The target was the putative Se/S carrier protein-like domain-containing protein from Eubacteriales.

Target sequence: MTQHYLALSSITYAYKAKSYLFQRGIESNVVKTPKKLSSSGGCGYSLKVSEDPDYVANLLRSSGFEVVSIL

Starting antibody Fv, numbered sequentially along each chain: VH: EVKLEESGGGLVQPGGSMKLSCVASGFTSSFYLINWVRQSPEKGLEWVAEIIEEGDIIVTYYAESVKGRFTISSDKSKRSVYLQMNNLRAEDTGIYFCSLLGRYSEYWGQGTLVTVSS VL: QAVVTQESALTTSPGETVTLTCRSSTGAITEGDVVNWVQEKPDHLFTGLIGGNLRRFPGVPARFSGSLIGDKAALTITGAQTDDEAIYFCALYVGFYTVFGGGTKLTVL

All structures were predicted, and every statement about binding was computed from their interfaces, not measured.

The first variant, light-chain G32A with F96W, was predicted to leave the interaction with the target alone. Ala32 kept the backbone hydrogen bonds to target Tyr20 and Ser63. Trp96 still lay against target Tyr13 and Lys16 and reached Thr12, but gave up Phe65 and a backbone hydrogen bond to Lys16. The starting design stayed in place.

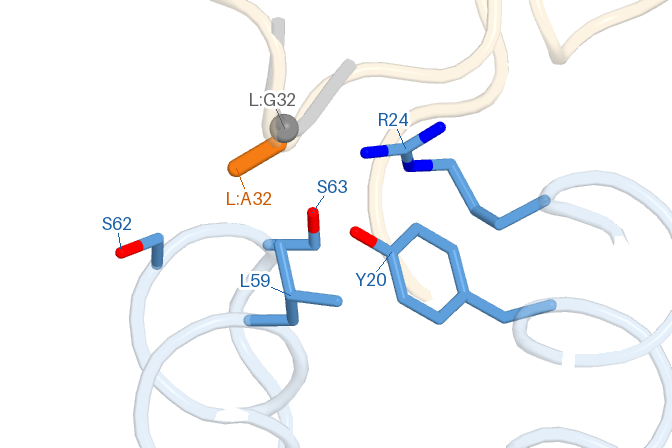
Light-chain G32A near target Tyr20 and Ser63, with the old side chain gray, the new one orange and target residues blue. In every panel, a dashed line is a polar contact in that particular model; the text goes by what most predictions agree on, which may be fewer bonds.

With heavy-chain F31L and I52P and light-chain E31Y, the binder was predicted to hold the target far more loosely. No reliable pose emerged. Phe31 had covered target Lys18 and Phe22, Ile52 had rested on Tyr15, and the Glu31 backbone had bonded to Arg24. Proline may have distorted CDR-H2, but the changes could not be judged separately.

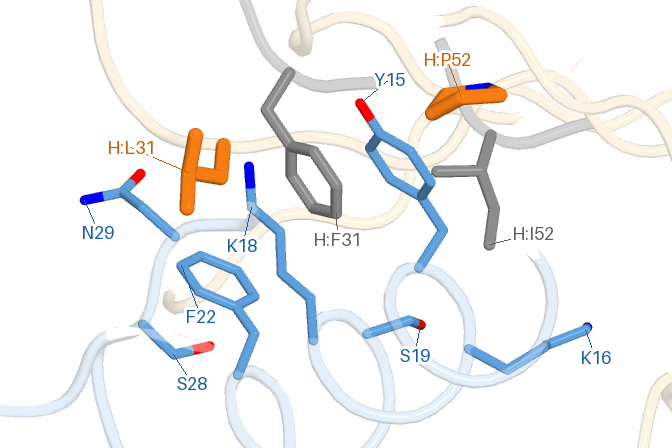
Heavy-chain F31L and I52P beside target Tyr15, Lys18 and Phe22.

Heavy-chain E54D with light-chain V34I improved predicted binding, and both were carried forward. The shorter Asp54 still packed against and hydrogen-bonded to target Tyr15, and kept the salt bridge to Lys18. Ile34 met target Tyr20, Gln23 and Arg24 as valine had. Elsewhere, heavy-chain Leu33 gained target Phe22 and light-chain Phe96 lost Phe65. A snugger fit was plausible, though the contacts did not explain the gain.

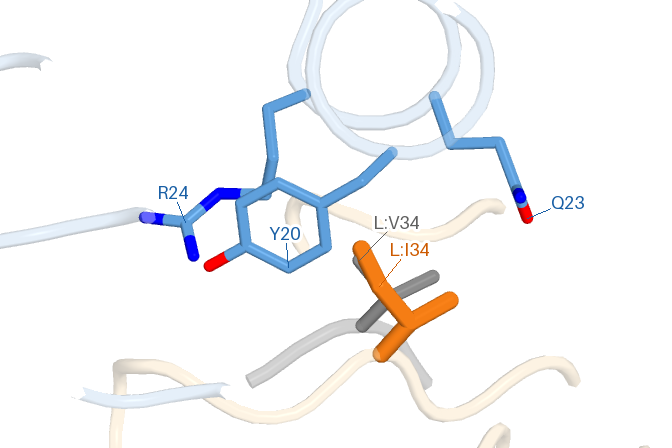
Light-chain V34I among target Tyr20, Gln23 and Arg24.

The predicted affinity of heavy-chain E50H with light-chain Y93F and F96N came out far behind the best design so far. The binder adopted a different pose. Glu50's salt bridge to target Lys16 vanished, and both His50 and Asn96 hydrogen-bonded to Thr12. Phe93 packed on target Lys16 and made a backbone hydrogen bond to Tyr13, the residues Phe96 had covered. Removing both an acid and a ring from around that lysine may have unseated the binder.

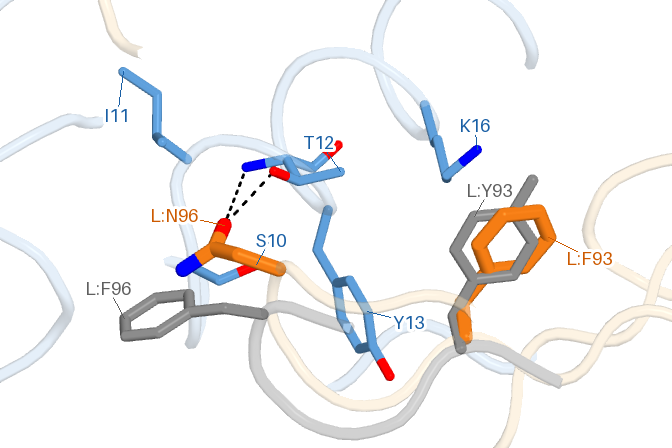
Light-chain F96N and Y93F near target Thr12, Tyr13 and Lys16, with the old binder laid onto the new pose.

Swapping in heavy-chain V59S and light-chain G52V left a much weaker predicted binder, which could not be placed with confidence. Val59 had offered target Tyr15 a nonpolar surface that serine would poorly replace. Gly52 had only grazed target Gln23, where a branched side chain may have lacked room.

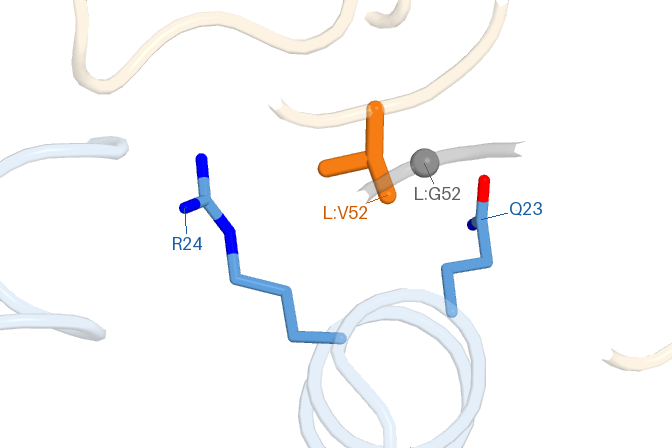
Light-chain G52V beside target Gln23 and Arg24.

Light-chain E31S with Y93R greatly weakened the modelled interaction. Again there was no dependable pose. Glu31 had bonded to target Arg24 through its backbone, and Tyr93 had by now only brushed Gln23. Losing an acid and adding a base may have been unfavorable near target Lys16 and Arg24.

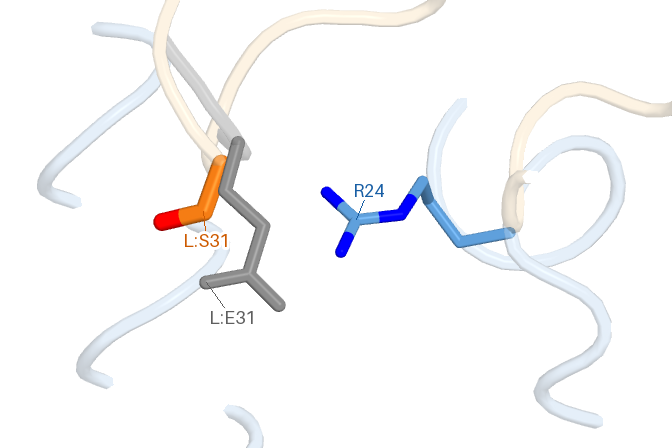
Light-chain E31S next to target Arg24.

Once light-chain G32N and F96V were introduced, the binder was predicted to bind more loosely. Asn32 kept the backbone bond to target Tyr20, added hydrogen bonds to Ser62 and Ser63, and touched Leu59. Val96 still reached target Tyr13 and Lys16, while heavy-chain Leu33 lost Ser19. The extra contacts brought no net benefit, perhaps because valine offered less surface than the ring.

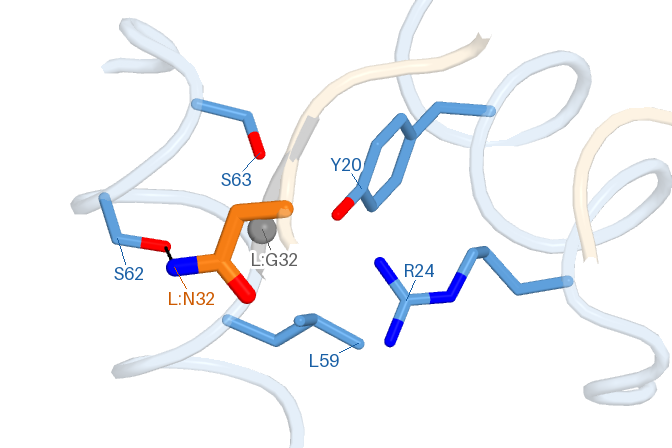
Light-chain G32N with target Tyr20, Leu59, Ser62 and Ser63.

Heavy-chain G102F and R103W with light-chain F96E sharply reduced predicted binding. The model found no convincing pose. Gly102 had skimmed target Phe22, while Arg103 had packed on it and paired with Glu27, a salt bridge tryptophan could not make. Two large rings may have crowded CDR-H3, and Glu96 put a charge where a ring had covered target Tyr13 and Lys16.

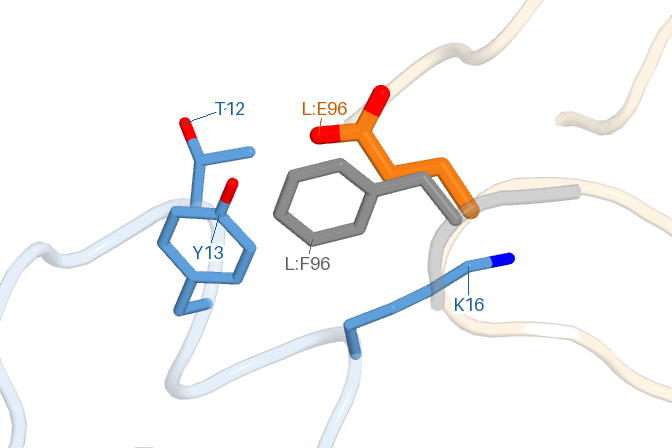
Light-chain F96E near target Thr12, Tyr13 and Lys16.

The computed affinity of heavy-chain D54E with light-chain D33T and I34M came out about even with the best design so far, which was retained. Glu54 preserved the contacts to target Tyr15 and Lys18, suggesting that either acid could serve. Thr33, like aspartate, stayed at the margin near target Arg24 and Ser63. Met34 held target Tyr20 and Gln23 but lost Arg24, while heavy-chain Phe31 gained Ser19.

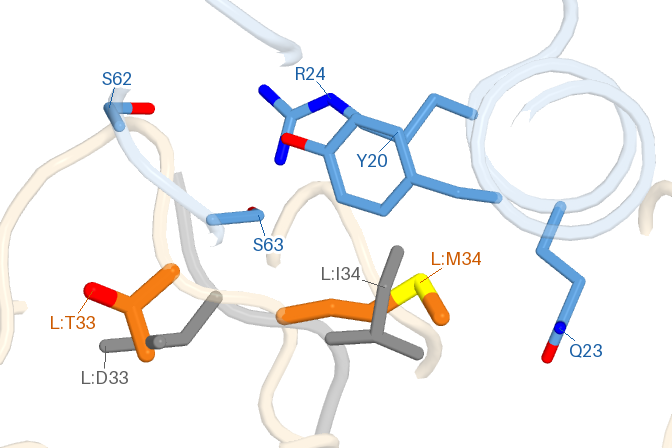
Light-chain I34M and D33T near target Tyr20, Gln23, Arg24 and Ser63.

Introducing heavy-chain D54F and light-chain F96L gave a weaker predicted binder. Phe54 packed against target Tyr15 and Lys18 but could supply neither the hydrogen bond nor the salt bridge. Nearby, heavy-chain Phe31 lost target Lys18 and Ile52 lost Tyr15. Leu96 kept the ring's partners, and light-chain Tyr93 and Gly95 gained backbone bonds to target Ser63. Losing the acid was a plausible cause, though the smaller residue at 96 may have contributed.

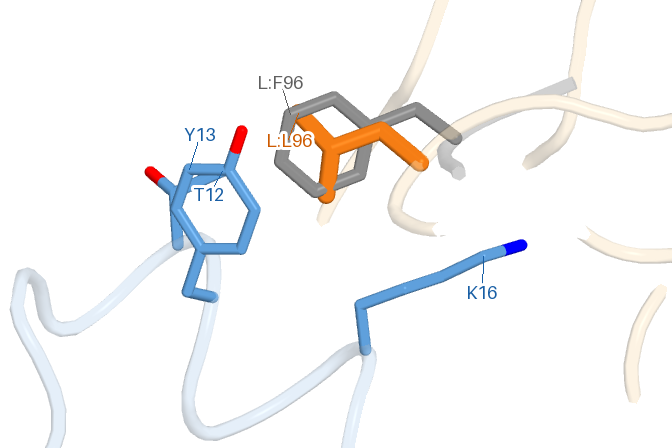
Light-chain F96L beside target Thr12, Tyr13 and Lys16.

Heavy-chain S29F and E106T with light-chain G95L strengthened the predicted interaction, and all three were carried forward. Gly95 had hardly touched target Lys16, whereas Leu95 packed against Phe65, putting a hydrophobic side chain on a ring the binder had earlier let go. Heavy-chain Leu33 lost target Ser19. Neither heavy-chain 29 nor 106 made steady contact before or after, so leucine was the likeliest contributor, although it was not isolated.

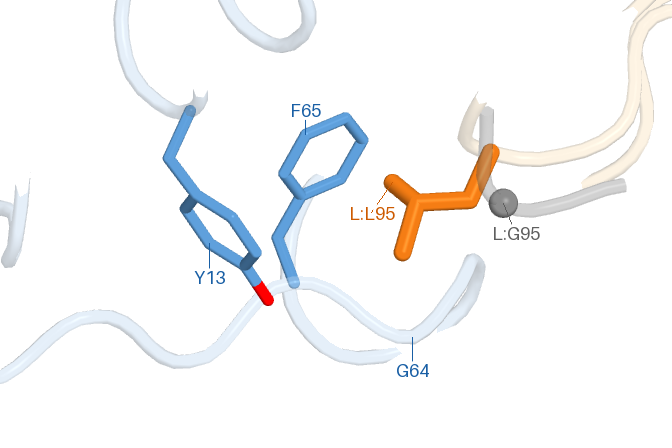
Light-chain G95L with target Tyr13, Gly64 and Phe65.

With heavy-chain F31Q, D54P and R103K, the binder was expected to bind far more loosely than the best design so far. Gln31 lost target Lys18 and scarcely reached Phe22. Pro54 still touched target Tyr15 but made neither polar interaction. Lys103 lay on target Phe22 without bridging to Glu27, so keeping the charge had not preserved the pairing. Heavy-chain Ile52 also lost target Tyr15, and heavy-chain Tyr61 lost its hydrogen bond to the Thr12 backbone.

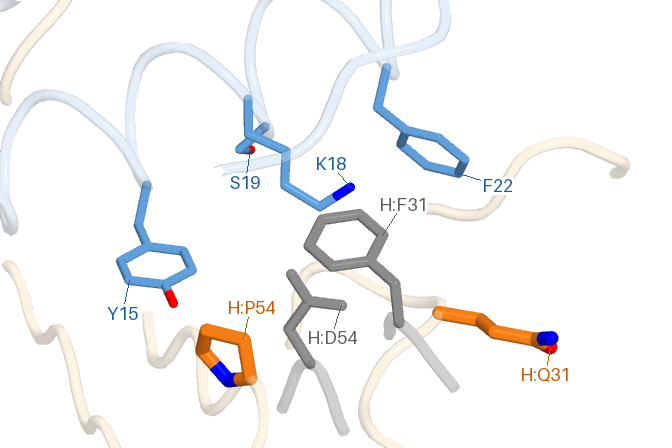
Heavy-chain D54P and F31Q near target Tyr15, Lys18 and Phe22.

Heavy-chain L33I, L101A and G102L lowered predicted binding. Ile33 kept target Phe22 and added Ser19, and heavy-chain Arg103 gained contacts with Gly25 and Glu27. However, Ala101 was too short to reproduce leucine's packing on target Phe22 and Gln23, and Leu102 only grazed Phe22, as glycine had. The lost packing at 101 seemed the most likely cost.

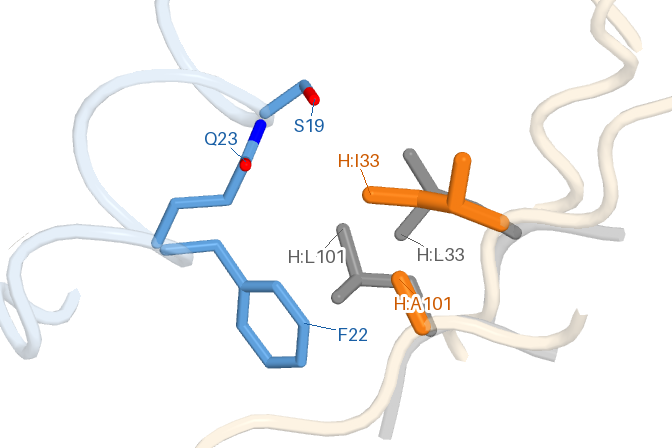
Heavy-chain L33I and L101A beside target Ser19, Phe22 and Gln23.

The predicted affinity of heavy-chain E53I with light-chain G32A came out level, and neither change was kept. Position 53 had no steady contact with either side chain. Ala32 kept the backbone bond to target Tyr20 and added one to Ser63, without evident benefit.

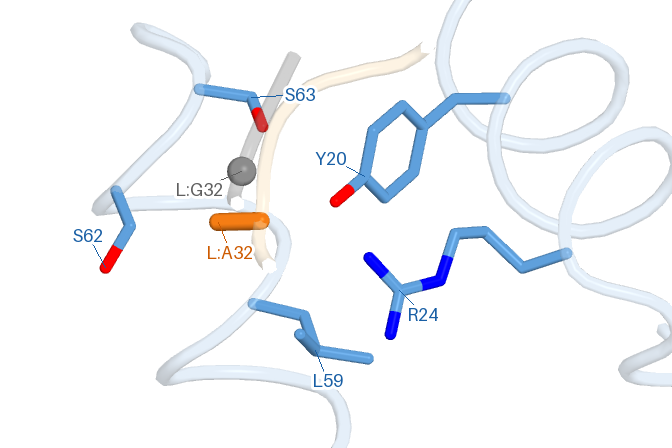
Light-chain G32A near target Tyr20, Ser62 and Ser63.

Swapping in heavy-chain G102L with light-chain E31D and G32A left an about equally good predicted binder, so the best design so far stood. Leu102 remained at the edge of target Phe22. Asp31 and Ala32 kept the bonds to target Arg24 and Tyr20, respectively. Both bonds came from the binder's backbone, which probably explained the tolerance for modest side-chain changes.

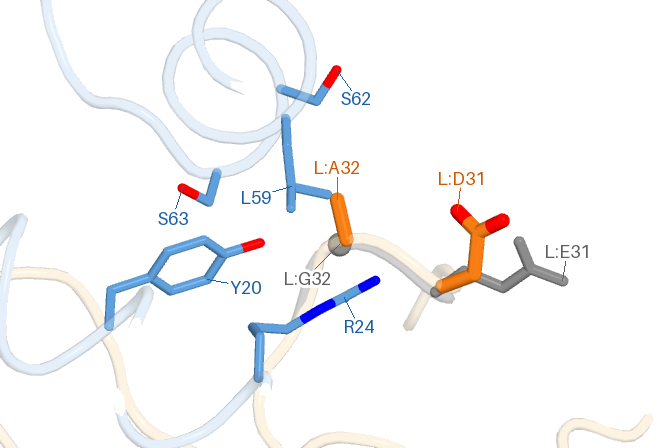
Light-chain G32A and E31D beside target Tyr20 and Arg24.

Heavy-chain L101A with light-chain G32A weakened the modelled interaction. Ala101 again gave up the packing on target Phe22 and Gln23, while Ala32 bonded to Tyr20 and Ser63. Heavy-chain Leu33 gained target Ser19, and heavy-chain Val59 lost Thr12. Since G32A had appeared repeatedly in neutral variants, the result pointed to the missing leucine.

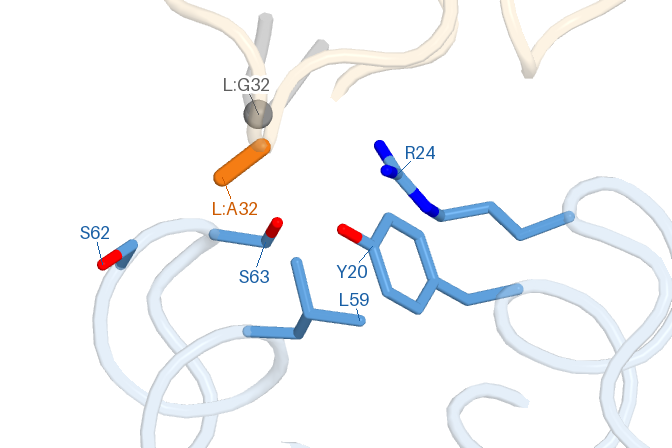
Light-chain G32A with target Tyr20, Arg24 and Ser63.

With heavy-chain L33I and E53I, the binder was predicted to bind more tightly, and both changes were kept. Ile33 packed on target Ser19, whereas leucine had met Phe22, and Ile53 still made no steady contact. E53I had been neutral alongside G32A, and the earlier L33I variant had carried L101A, so a better fit of the branched isoleucine at 33 was plausible. The contacts alone did not settle it.

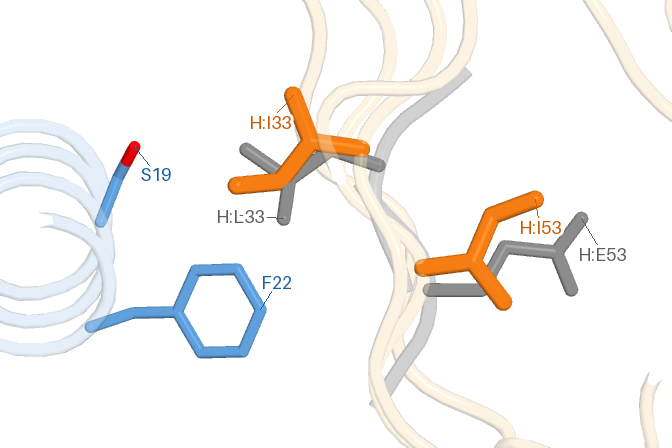
Heavy-chain L33I and E53I with target Ser19 and Phe22.

That variant was the best overall, with a confidently modelled interface and far better predicted binding than the start. It carried heavy-chain S29F, L33I, E53I, E54D and E106T, and light-chain V34I and G95L.

Final design: VH: EVKLEESGGGLVQPGGSMKLSCVASGFTFSFYIINWVRQSPEKGLEWVAEIIIDGDIIVTYYAESVKGRFTISSDKSKRSVYLQMNNLRAEDTGIYFCSLLGRYSTYWGQGTLVTVSS VL: QAVVTQESALTTSPGETVTLTCRSSTGAITEGDIVNWVQEKPDHLFTGLIGGNLRRFPGVPARFSGSLIGDKAALTITGAQTDDEAIYFCALYVLFYTVFGGGTKLTVL

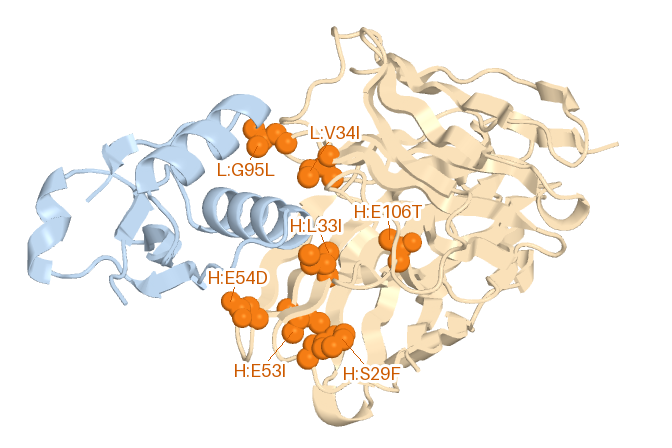
The whole final complex, with the target pale blue, the binder pale orange and side chains that differ from the start as orange spheres.

The predictions favored nonpolar cover along the target's helical face, flanked by matched charges. On the heavy chain, that meant acids at 50 and 54 for target Lys16 and Lys18, and Arg103 for Glu27. Heavy-chain Ile52, Ile57 and Val59 surrounded target Tyr15, Tyr61 met Thr12 and Lys16, and Phe31, Ile33 and Leu101 covered the stretch from Lys18 to Gln23. On the light chain, the favored arrangement was Ile34 against target Tyr20, Gln23 and Arg24, Leu95 against Tyr13 and Phe65, and an aromatic ring at 96 over Tyr13 and Lys16. Backbone bonds from light-chain 31 and 32 tolerated conservative changes.

The predictions disfavored variants that removed a salt bridge, shortened heavy-chain Leu101, put proline in CDR-H2 or replaced the light-chain ring at 96 with a smaller or polar residue, although these changes always came with others. Extra hydrogen bonds to target Ser62 and Ser63 brought no evident predicted gain.